Minibinder mutations against Pseudomonas FliT

The binder covers a mostly helical face of the flagellar protein FliT from Pseudomonas, where a strip of leucine, methionine, valine and tyrosine side chains runs between arginines and glutamates. All structures and binding outcomes here are computed predictions, with no affinity measurements behind them.

Target sequence: MSQAMLQLNETRAALSDAMHNQDWEAIGDLDQKCREQVEVAMQDAERDEQALRETMEQLLALYAELVQVCTAQRSAIGAELTAVNRSSKGAKVYQMFG

Starting minibinder, 63 residues: MSAAEKIRKLRKESPESSKKLLALVGKVLAEKPEDSDPEERLIDIKEALEAAVEILREEAEKQ

Predicted structure:
């Protein structure tokens, strides 16, 4: 396994952790880092083609999860705003996502 | 043009599976997204990864 592949797998794990923590700032930073490391891995003359393909498939699955989490969070924010509007005039302040 | 569309175009215009094709695909994947909604950006990246994985799978089949 090449050093580029080891680094890419490390970044993938960090991105997965950021997703589970819903740390969108970290997700943005790690996404950019991850895609730059993919570029390096694809340019690596000594790359293991099978390992690269397997890692890219894992990244695809991770990004599919990221889309689902992002969509669910947007839906949850919308539902929370609707619930506040229905439940009381003295709506509680909650964390801003953005 | 989306990253996925760029990758498919690169494959079409360079029918040989080569180190150059994969390097260009990697470069497209590393491009900084234009101004876009975060959800749309993630969808675009996911679709680009799908296109890249298809190329890598085709490479494996040629062995």
């Amino acid at each position: 396994m090449s050093q580029a592949m080891l680094q890419l797998n490390e970044t993938r794990a960090a991105l997965s952790d950021a997703m589970h923590n819903q740390d969108w700032e970290a997700i943005g930073d790690l996404d950019q880092k991850c895609r730059e490391q993919v570029e390096v891995a694809m340019q690596d003359a000594e790359r293991d083609e099978q390992a690269l393909r397997e890692t890219m498939e894992q990244l695809l699955a991770l990004y599919a999860e990221l889309v689902q989490v992002c969509t669910a969070q947007r839906s949850a924010i919308g539902a929370e705003l609707t619930a506040v509007n229905r439940s009381s005039k003295g709506a509680k302040v909650y964390q801003m996502f953005g | 043009m989306s990253a996925a569309e760029k990758i498919r175009k690169l494959r079409k215009e360079s029918p040989e599976s080569s180190k150059k094709l994969l390097a260009l695909v990697g470069k497209v994947l590393a491009e900084k997204p234009e101004d876009s909604d975060p959800e749309e950006r993630l969808i675009d990246i996911k679709e680009a990864l799908e296109a890249a994985v298809e190329i890598l799978r085709e490479e494996a089949e040629k062995q």

The binder lays helix 3 along the strip, with helix 2 and the connecting loop alongside. Target residues are labelled FliT, and all others belong to the binder. Each variant is compared with the parent sequence, the best design up to that point.

G26H replaces a helix 2 glycine that grazes FliT E39 and M42. The result is a large predicted loss. The histidine rests against FliT M42, while L56 loses contact with FliT M56. A ring here may be too bulky for the helices to seat as before.

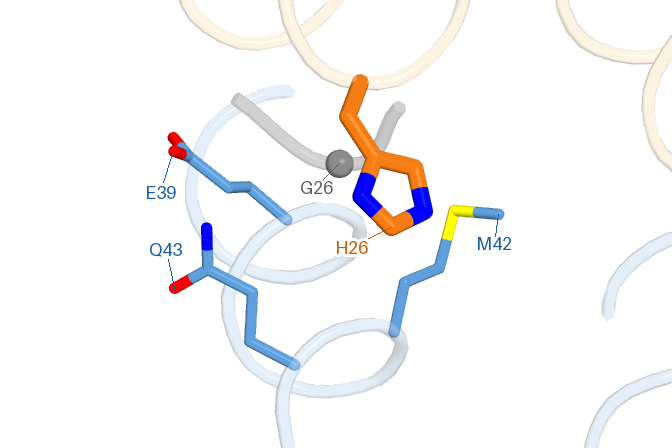
G26H near FliT E39, M42 and Q43, with the old side chain gray, the new one orange and target residues blue. Dashes in these pictures mark polar contacts in a single prediction; the description keeps to bonds found in a majority of the models.

L22Y/A30P/E39K/I45V changes residues that touch, in turn, FliT M42, FliT E39, FliT C70, T71 and R74, and FliT R35 and Y63. This variant is expected to be a much weaker binder, and no reliable complex emerges. Proline may disturb the end of helix 2 and lysine may repel FliT R74, but the effects cannot be separated.

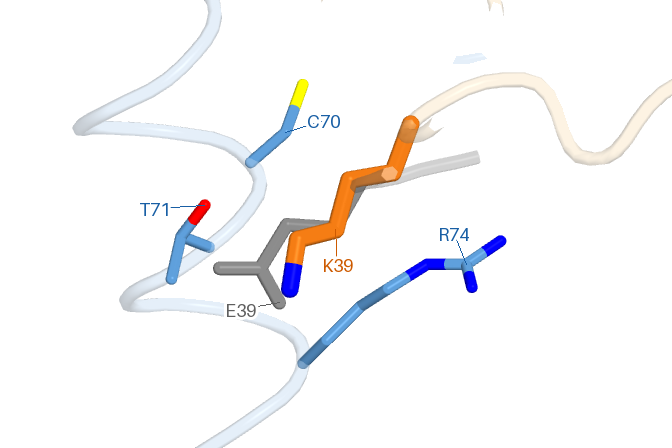
E39K beside FliT C70, T71 and R74.

A23L/K32Q/E39K/A52K combines the same charge reversal with changes at light contacts: A23 near FliT M42 and Q43, K32 near FliT Q32, and A52 near FliT M56. A large predicted loss follows, with the binder's placement uncertain. Repulsion, or crowding where the alanines sit, could contribute.

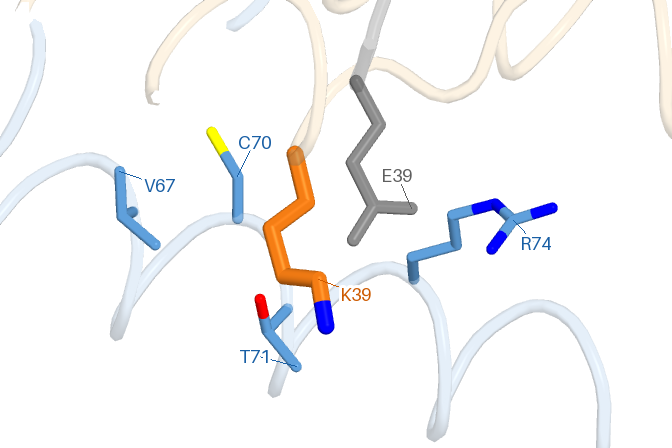
E39K with FliT V67, C70, T71 and R74.

L49I alters a leucine midway along helix 3 that lies against FliT M56, L59, L60 and Y63. It gives a predicted gain and becomes the parent sequence. Isoleucine keeps only FliT L60 and Y63, while K27 now meets FliT E39 and L29 meets FliT M42. Its different branching may let helix 2 settle closer.

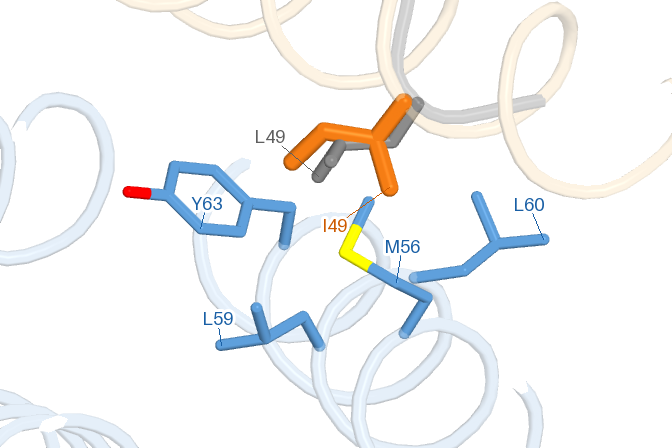
L49I among FliT M56, L59, L60 and Y63.

E39K/K46A/L56V/R57M changes helix 3. E39 and R57 form salt bridges with FliT R74 and E57, K46 lies across FliT Y63, A64 and V67, and L56 meets FliT L52, R53 and M56. The predicted loss is large. Both bridges disappear, A46 keeps only FliT Y63, and V56 only FliT R53. Thinner packing and poorer charge pairing probably add up.

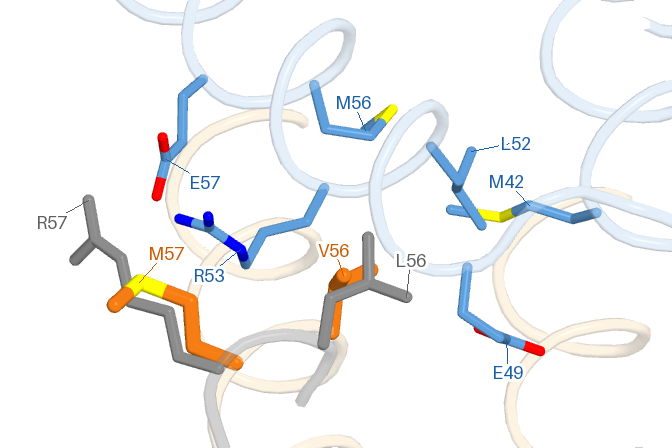
L56V/R57M near FliT L52, R53, M56 and E57.

K27R swaps a helix 2 lysine resting on FliT E39. Predicted binding is essentially unchanged. Arginine keeps both the charge and the contact, which likely explains the tie.

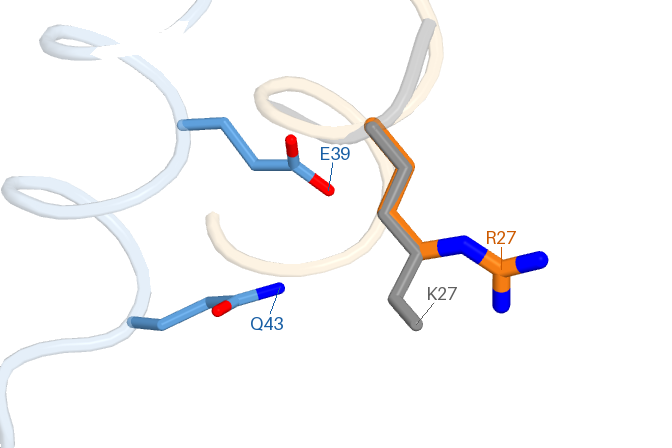
K27R beside FliT E39 and Q43.

E39I replaces the glutamate that touches FliT C70, hydrogen-bonds to FliT T71 and pairs with FliT R74. There is no clear predicted gain or loss, so the parent sequence stays. Isoleucine lies against FliT C70 and R74, and this nonpolar packing apparently makes up for the polar bonds.

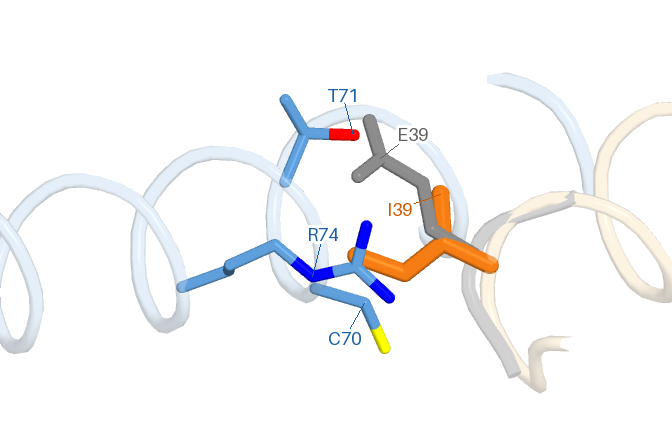
E39I beside FliT C70, T71 and R74.

K19R lengthens a helix 2 side chain that only just reaches FliT A45 and R47. The variant is expected to bind about equally well and is not kept. Arginine hydrogen-bonds to the backbone of FliT D44 and A45 and pairs with FliT E49, but the nearby positive charge of FliT R47 may cancel the benefit.

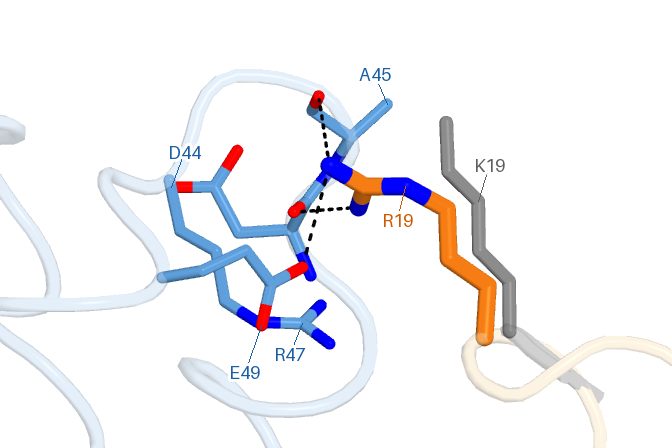
K19R near FliT D44, A45, R47 and E49.

In P33W/I49Q/A52V/V53W, the original P33 skims FliT Q32 and R35, and A52 skims FliT M42 and M56. I49 and V53 together cover FliT M56, E57, L60 and Y63. The outcome is a large predicted loss, without a dependable bound structure. Plausible causes include a polar glutamine on the hydrophobic strip and too much bulk beside it.

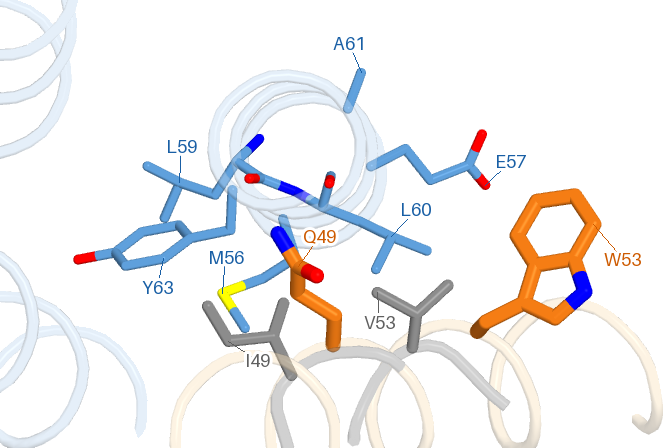
I49Q/V53W overlaid on the parent's pose, near FliT M56, E57, L60 and Y63.

K19R/E39I/A51V/E59D revisits K19, near FliT A45 and R47, and E39, against FliT C70, T71 and R74, and adds two helix 3 positions without steady target contact. It is expected to be a stronger binder and becomes the parent sequence. R19 engages FliT D44, A45 and E49, I39 meets FliT C70 and R74, and P38 gains FliT F97. V51 and D59 still make no lasting contact. K19R and E39I are each neutral alone, so the predicted gain may arise from their combination or from effects within the binder, and no single mutation can be credited.

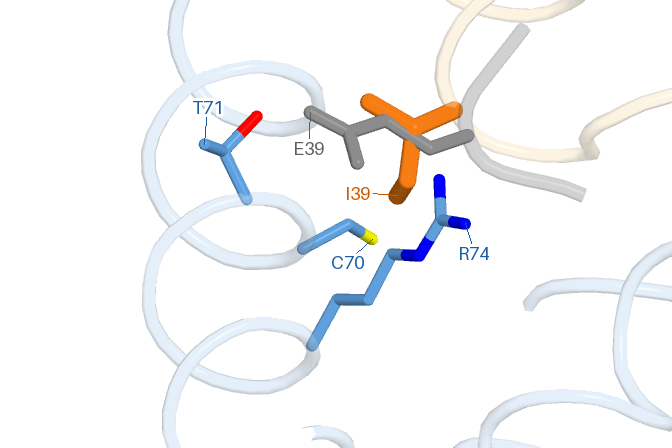
E39I with FliT C70, T71 and R74.

I45A shortens a helix 3 residue lying against FliT R35 and Y63. This brings a predicted loss. Alanine reaches only FliT Y63. Nearby contacts rearrange, with L29 gaining FliT V38 and V25 losing FliT M42, which suggests that isoleucine's bulk holds this region in place.

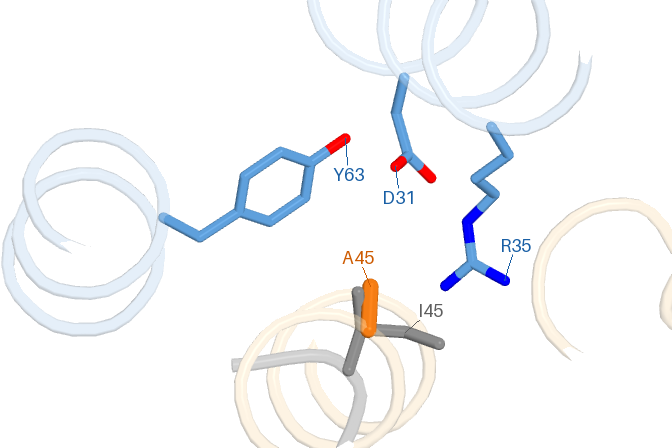
I45A near FliT D31, R35 and Y63.

P33S changes the loop proline that brushes FliT Q32 and R35. Predicted binding stays level. Serine makes no steady contact, so this side chain probably contributes little.

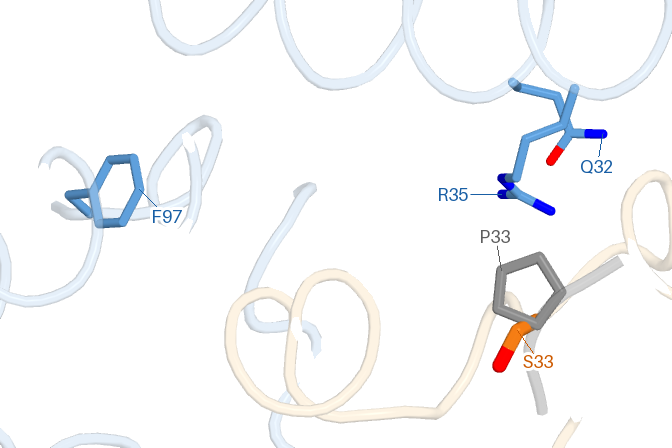
P33S near FliT Q32, R35 and F97.

G26K/K32T/I49D/E50Y alters G26, close to FliT E39 and M42, and K32, close to FliT Q32, along with I49 on FliT L60 and Y63 and E50 on FliT L60. A much weaker binder is expected, and its position on the target is unresolved. Burying aspartate on the strip and crowding position 26 are both suspects.

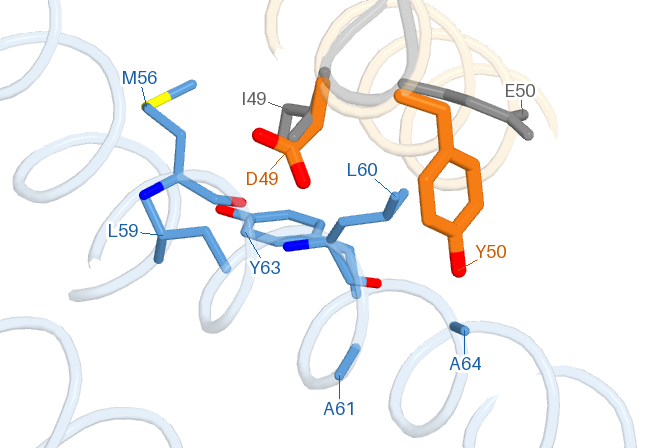
I49D/E50Y overlaid on the parent's pose, near FliT M56, L60, Y63 and A64.

K27R is tried on the current parent sequence, where the lysine still touches FliT E39. The prediction is again neutral. Arginine now only grazes FliT E39 and Q43, suggesting that this edge contact matters little.

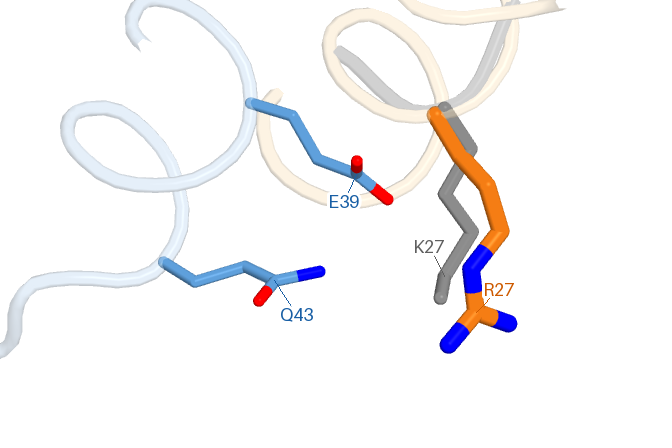
K27R with FliT E39 and Q43.

R57N replaces the helix 3 arginine that leans on FliT E57 and forms a salt bridge with it. The variant is expected to be a weaker binder. Asparagine touches FliT R53 instead, and V53 loses FliT L60. The short, neutral side chain probably cannot replace the charge pair.

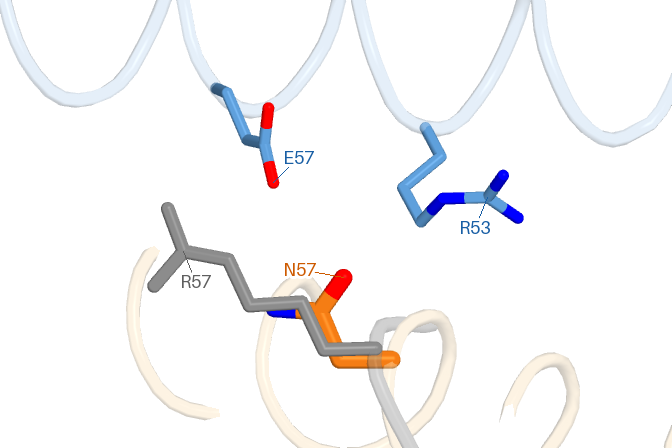
R57N beside FliT R53 and E57.

A52Q enlarges a helix 3 alanine in slight contact with FliT M42 and M56. It produces a large predicted loss. Glutamine presses on both methionines, but V25 loses FliT M42 and A60 loses FliT R53, as though the longer side chain wedges the surfaces apart.

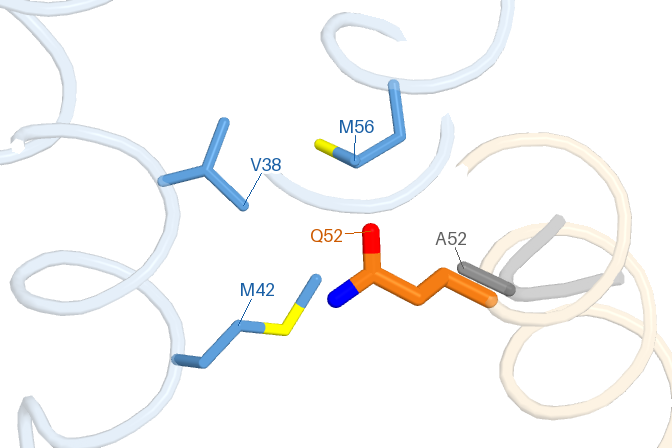
A52Q near FliT V38, M42 and M56.

L29A trims a helix 2 leucine involved in a backbone hydrogen bond with FliT R35. A predicted loss results. That bond survives and some contacts appear elsewhere, but V25 and K27 lose FliT M42 and E39, respectively. The leucine may help position helix 2.

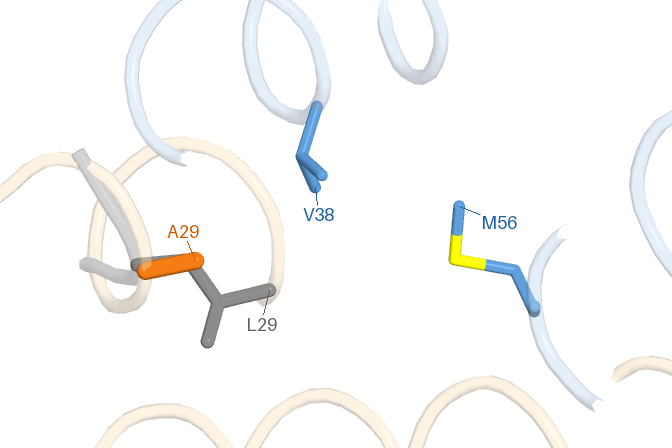
L29A near FliT V38 and M56.

The best design overall carries K19R/E39I/L49I/A51V/E59D. It has a confidently modelled interface and is expected to be a stronger binder than the starting design.

Final sequence: MSAAEKIRKLRKESPESSRKLLALVGKVLAEKPEDSDPIERLIDIKEAIEVAVEILREDAEKQ

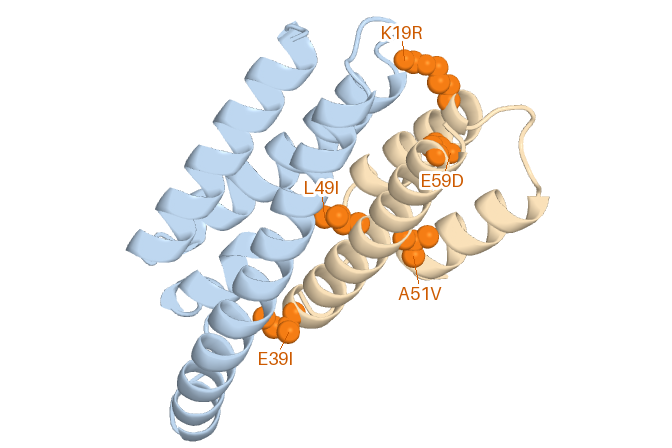
The final complex, with FliT pale blue, the binder pale orange and side chains that differ from the start as orange spheres.

The predictions favor a hydrophobic face on helix 3, where L42, I43, I45, I49, V53 and L56 cover the strip from FliT L52 to C70. Isoleucine is preferred over leucine at binder position 49 and over alanine at 45. On helix 2, L22 and V25 cover FliT M42, and leucine is preferred over alanine at 29. At the edges, the predictions favor arginine at 57, opposite FliT E57. Position 39 accepts glutamate or isoleucine, 19 and 27 accept lysine or arginine, and 33 tolerates serine.

They disfavor added bulk at G26 and A52, both near FliT M42, even when it creates contacts. Lysine at binder position 39 and polar or charged residues at 49 also look best avoided, although that evidence comes only from variants with several mutations.